The target was a bacterial DUF4265 domain-containing protein.

Target sequence: MNSKMVKVKFSDAEGNVETLWAEALGNDLYRLCNSPFYAYGISWQDVIEARCEQENEFPEFIRIVQKSGNRTLRILLDPPADMAQESQEILDELVEMGCDYEGFNPAYLCVNVPAEVELELICDYLTEMECSWEHADPSYFQLYPKVLH

Starting minibinder sequence: RRYAEDESDAAVQARVTRAQKGQVRELLEDIEETGDLTEPARRFLKGYLGFLQYFARQARENPDDPLPEDIWELVLELIDDILEVLGLPPWQ

Folding the sequences together gives this model.
Amino acid sequence: MNSKMVKVKFSDAEGNVETLWAEALGNDLYRLCNSPFYAYGISWQDVIEARCEQENEFPEFIRIVQKSGNRTLRILLDPPADMAQESQEILDELVEMGCDYEGFNPAYLCVNVPAEVELELICDYLTEMECSWEHADPSYFQLYPKVLH
Amino acid sequence: RRYAEDESDAAVQARVTRAQKGQVRELLEDIEETGDLTEPARRFLKGYLGFLQYFARQARENPDDPLPEDIWELVLELIDDILEVLGLPPWQ
Repeated sequence: MNSKMVKVKFSDAEGNVETLWAEALGNDLYRLCNSPFYAYGISWQDVIEARCEQENEFPEFIRIVQKSGNRTLRILLDPPADMAQESQEILDELVEMGCDYEGFNPAYLCVNVPAEVELELICDYLTEMECSWEHADPSYFQLYPKVLH
Repeated sequence: RRYAEDESDAAVQARVTRAQKGQVRELLEDIEETGDLTEPARRFLKGYLGFLQYFARQARENPDDPLPEDIWELVLELIDDILEVLGLPPWQ
């Protein structure tokens, strides 16, 4: 109820930083309260470990402690959702199917797919609508592991 | 809704491309080695092709917000490679 909300840092290999809001759980553990735009393998409500390297810095992501069951997709809307009703209707249909979304801007958005929603149905819908999209969590190879020979 | 980002479109596009390129290149190599284009792979590549084509169009239409040169070249290379694997005509 009265949880501490902090920002947690995620860095890519090139040093670019994304921060997500998270609920502090104690013992360097955090529950994510945003869907990421750049990080892979991370979704809404995952519990992660993170620590500060220096005073007055946001804690930096170290590892996933517990997956929430939510999955993450990313989409591009062309035209953007604020420029075309058909683009906004794609977002409305995703919500009707049980998803939620957050926009970086009206064109680039992440979609949260809760555990009870069948991910394949969402992927099929996006494909049918000829939407630009990608797997963020799980990644493509997590979903479709290579066959060893 | 979260619209409080102050990065340019090109900066976002470059970051997305850099993050995604490894997985996409690995998938393209796997298809070449196996000769097998599965429906999940085709679906993923088609969805991702849309990202790349959007990024290239935005860069062409917004010369005041250019993609870094290495990212521009990578976007075009990946578009060509994906179109070839999917059996689609070259992109304009």

All gains, losses and unchanged results described here, like the structures behind them, were computed rather than measured.

The first mutant carried F51M in helix 2 of the binder, where phenylalanine had rested against target R74, I75, L76, Y108, S132, W133 and E134. Predicted affinity improved over the starting design, and the mutant became the current lead. Methionine kept only I75, L76, S132 and W133, while binder K21 gained a salt bridge to target E14. A flexible chain may have fitted this site more comfortably than a rigid ring.

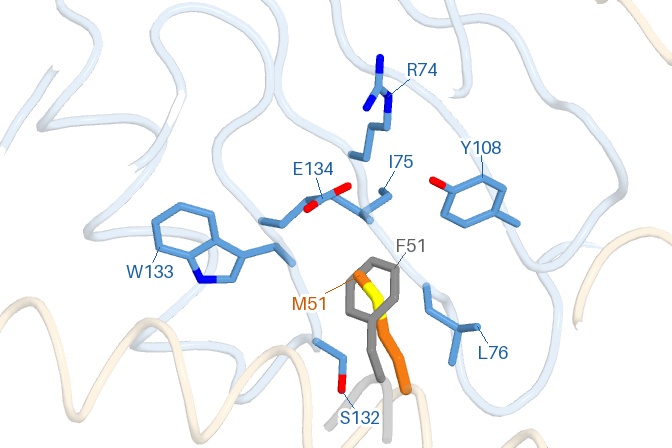
F51M near target I75, L76, S132 and W133, with the old side chain in gray, the new one in orange and target residues in blue. These views use one predicted model apiece and draw its polar contacts as dashes; a bond that most other predictions lack is treated as absent in the text.

A4D replaced an alanine in the binder's N-terminal loop that lay against target F104. One would have expected this variant to bind more weakly than the current lead. Aspartate found no stable partner, and binder Y3 lost target G103, N105 and P106, suggesting that the charge unsettled the loop in this background.

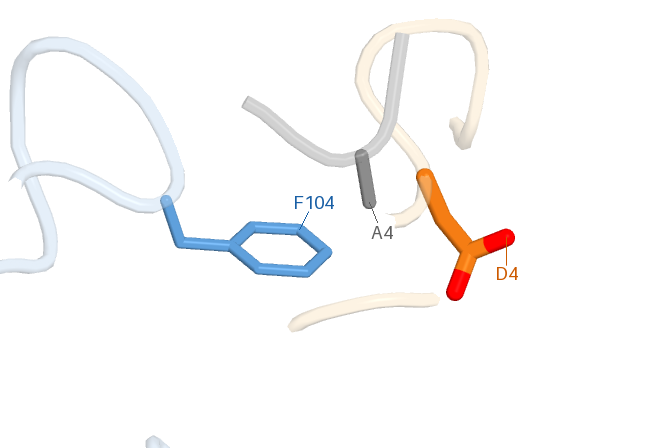
A4D beside target F104.

I31V shortened a helix 1 residue that had no persistent contact with the target. The mutation seemed, in the model, to leave complex formation unaffected, and was not kept. Valine likewise stayed clear of the target, which probably explained the tolerance.

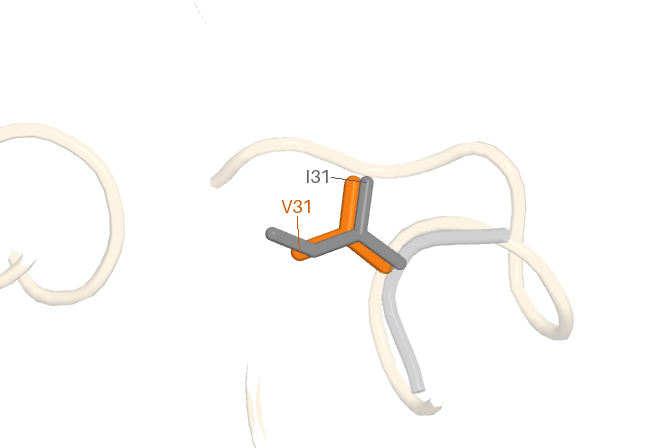
I31V, with no target residue near enough to be shown.

R2Y removed a loop arginine that lay along target N34, F37 and E102, hydrogen-bonded to the S35 backbone and formed a salt bridge with E102. Predicted affinity fell far below that of the current lead. Tyrosine lay instead against target G103, N105 and P106. Packing there apparently could not replace the charge pairing and hydrogen bonding of arginine.

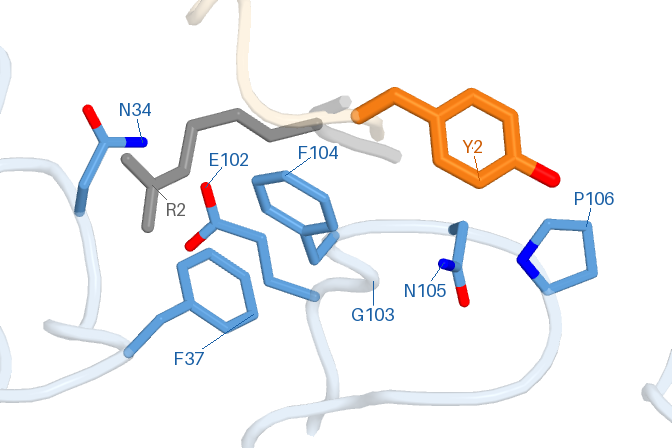
R2Y with target N34, F37 and E102 through P106.

R15I altered a helix 1 arginine that hydrogen-bonded to the target's V17 backbone and to Y38, against which it also packed. The variant was expected to bind less tightly than the current lead. Isoleucine touched target N16 and Y38, but its side chain could not donate hydrogen bonds, a likely cause of the decline. Binder V16 also lost target Y108.

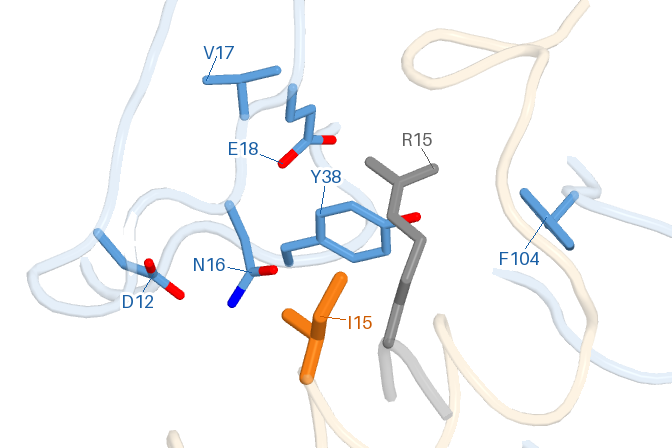
R15I near target N16, V17 and Y38.

R2F again replaced the arginine that paired with target E102 and contacted N34, S35 and F37. Relative to the current lead, it was predicted to disfavor complex formation strongly. Phenylalanine only grazed target G103 and F104. Both aromatic replacements thus abandoned the arginine's site, pointing to a need for its positive, hydrogen-bonding tip.

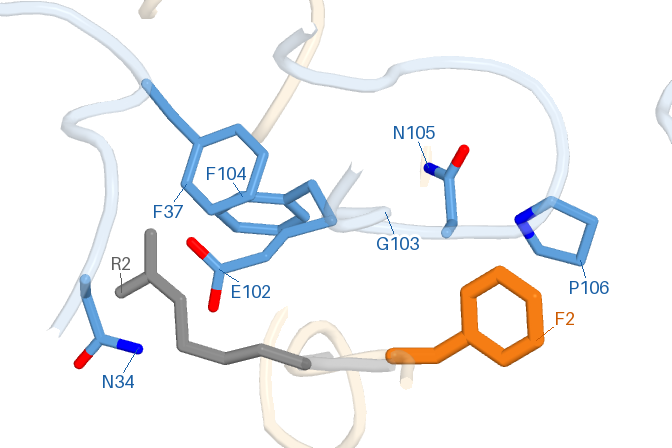
R2F with target N34, F37, E102, G103 and F104.

Q20H changed a helix 1 glutamine that lay against target E134 and hydrogen-bonded to it. Computed affinity diminished versus the current lead. Histidine nevertheless packed against target Y38, Y40 and E134 and hydrogen-bonded to Y40, Y108 and E134, while binder M51 lost target I75. The richer contacts did not explain the result, although burying a rigid polar ring may have carried a cost.

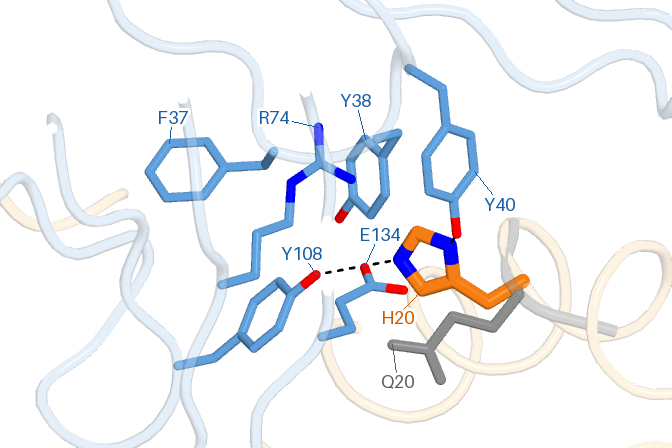
Q20H among target Y38, Y40, Y108 and E134.

V12M lengthened a helix 1 residue that touched target F104. One would have expected tighter binding than with the current lead, and this mutant, retaining F51M, took its place. Methionine reached target Y38 and Y108 as well as F104, and binder D9 gained a hydrogen bond to target N105. The longer nonpolar chain probably filled the space among these aromatic rings better than valine.

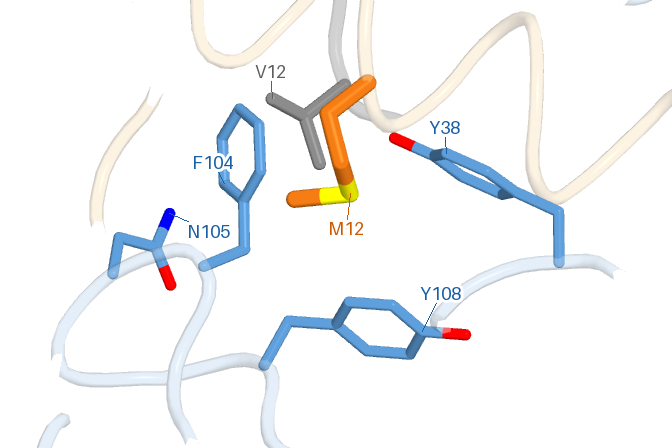
V12M among target Y38, F104 and Y108.

A4D was then made in the new lead, where the loop alanine only brushed target G103 and F104. Here it appeared to have little effect on predicted complex formation and was not adopted. Aspartate lay against F104, and the two backbones formed a hydrogen bond. Together with the earlier mutant, this suggested that its effect depended on how the loop was seated.

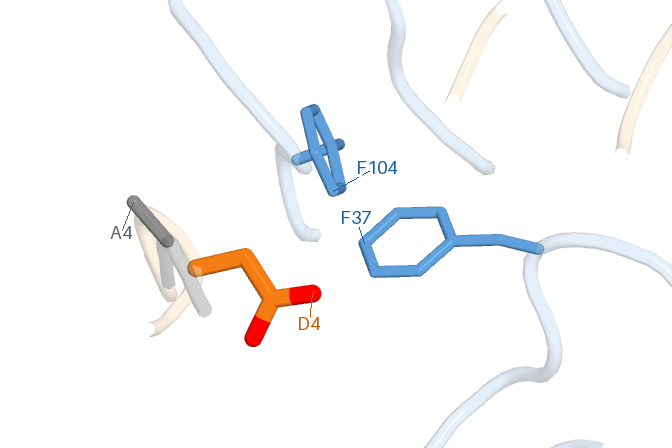
A4D near target F37 and F104.

S8L replaced a loop serine that made only glancing contact with target F104. Predicted affinity dropped relative to the current lead. Leucine packed against target F104 and Y108, and the loop gained backbone hydrogen bonds, but binder M12 lost Y108, D9 lost N105 and E7 lost F104. Leucine may have competed for a surface that its neighbors already used well.

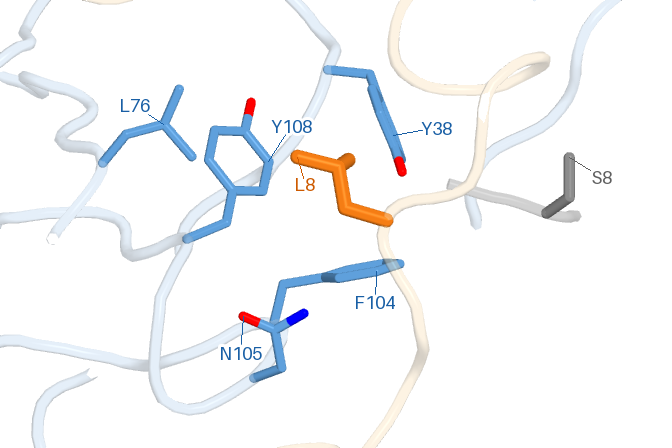
S8L near target F104, N105 and Y108, with the old binder superimposed on the new pose.

A4S added a hydroxyl to the loop alanine at the edge of target G103 and F104. The variant was expected to bind about as tightly as the current lead, which stayed in place. Serine rested against F104, and its small polar group apparently offered no net advantage.

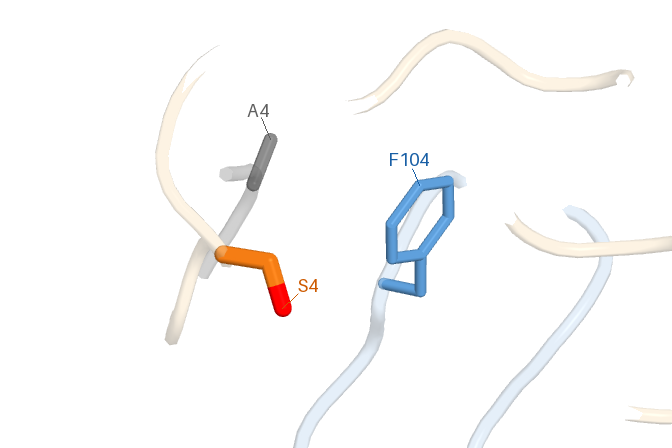
A4S beside target F104, with the old binder superimposed on the new pose.

L27I changed a helix 1 leucine nestled against target Y140 and F141. Relative to the current lead, the mutation seemed to disfavor the modelled complex. Isoleucine kept both partners, but binder F44 and Y48 lost contacts with target E134. Branching closer to the backbone may have disturbed the neighboring helix 2 side chains.

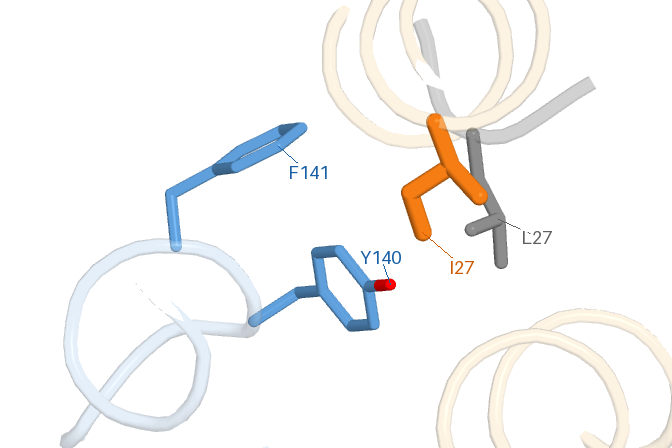
L27I against target Y140 and F141.

R57Y removed a helix 2 arginine that formed a salt bridge with target D78. Computed affinity was lower than for the current lead. Tyrosine made no lasting contact, and binder Y54 lost target A107. Losing the charge pair was the simplest explanation.

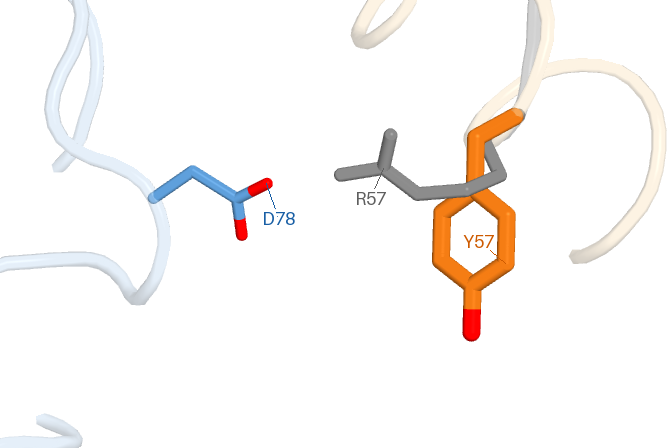
R57Y near target D78.

T34W enlarged a helix 1 threonine that had no regular partner on the target. One would have expected binding much like that of the current lead, and the mutation was not carried forward. Tryptophan also found no stable contact, so its extra surface presumably went unused.

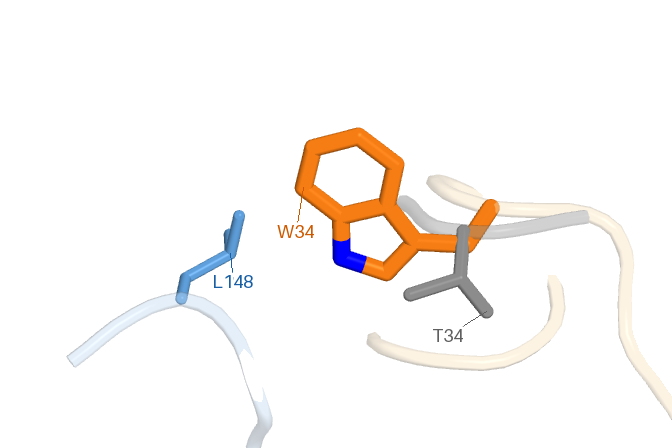
T34W near target L148.

E7Q neutralized a loop glutamate that lay against target F104. The mutation was predicted to make complex formation less favorable than with the current lead. Glutamine hydrogen-bonded to target Y38 instead, and binder R15 gained a salt bridge to target D12, while binder K21 lost its bridge to target E14 and Y48 its hydrogen bond to target E134. These scattered changes offered no clear cause.

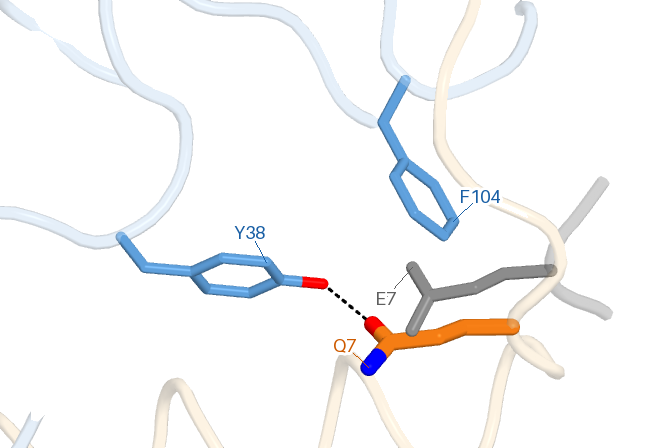
E7Q near target Y38 and F104.

F44E placed a charge in helix 2, where phenylalanine had packed against target E134, H135 and Y140. Predicted affinity rose above that of the current lead, and the mutation was kept. Glutamate preserved that packing and added a hydrogen bond to the H135 backbone, while binder Q20 regained one to target E134 and binder D30 reached target F141. These gains may have outweighed repulsion from the nearby, like-charged E134.

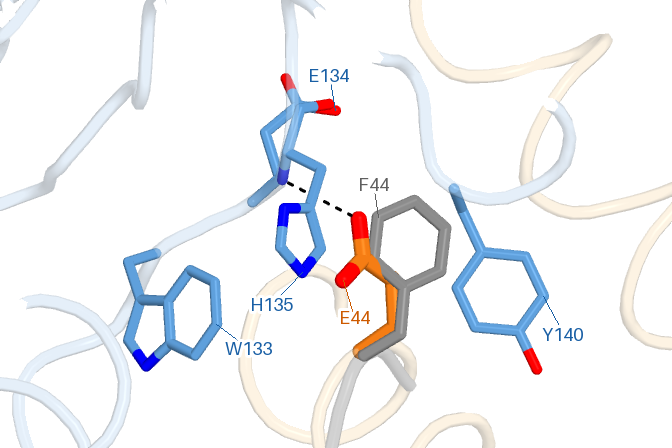
F44E with target W133, E134, H135 and Y140.

The best design overall combined F51M, V12M and F44E. It had a confidently modelled interface and was predicted to bind far better than the starting design.

Final sequence: RRYAEDESDAAMQARVTRAQKGQVRELLEDIEETGDLTEPARRELKGYLGMLQYFARQARENPDDPLPEDIWELVLELIDDILEVLGLPPWQ

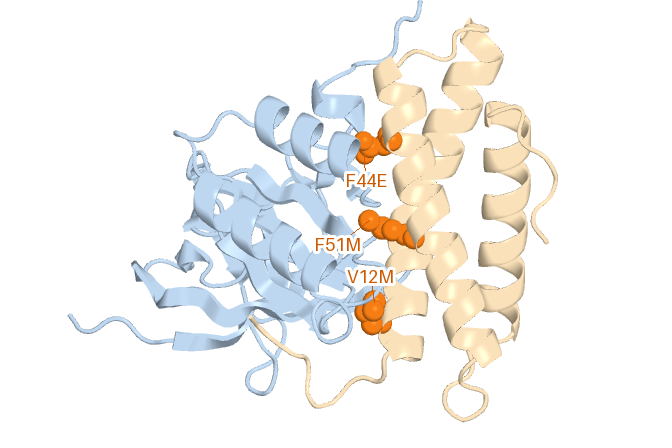
The final complex, with the target in pale blue, the binder in pale orange and the mutated side chains as orange spheres.

Overall, the predictions favored long, polar, positive side chains at the binder's anchoring positions: R2 at target E102 and the S35 backbone, R15 at the target's V17 backbone and Y38, and R57 at target D78. Binder R43 paired with target E120 and D124, but was never varied. Flexible methionines were favored at binder position 12, among target Y38, F104 and Y108, and at position 51, against target I75, S132 and W133. Leucine was preferred to isoleucine at binder position 27, facing target Y140 and F141, and position 44 benefited from a glutamate able to hydrogen-bond to the target's H135 backbone.

The predictions argued against aromatic rings at binder positions 2, above all, and 57, and against isoleucine at 15, leucine at 8, histidine at 20 and glutamine at 7. None of the mutations at positions 4, 31 and 34 helped. Added contacts alone did not guarantee better predicted binding, particularly when neighboring residues lost theirs.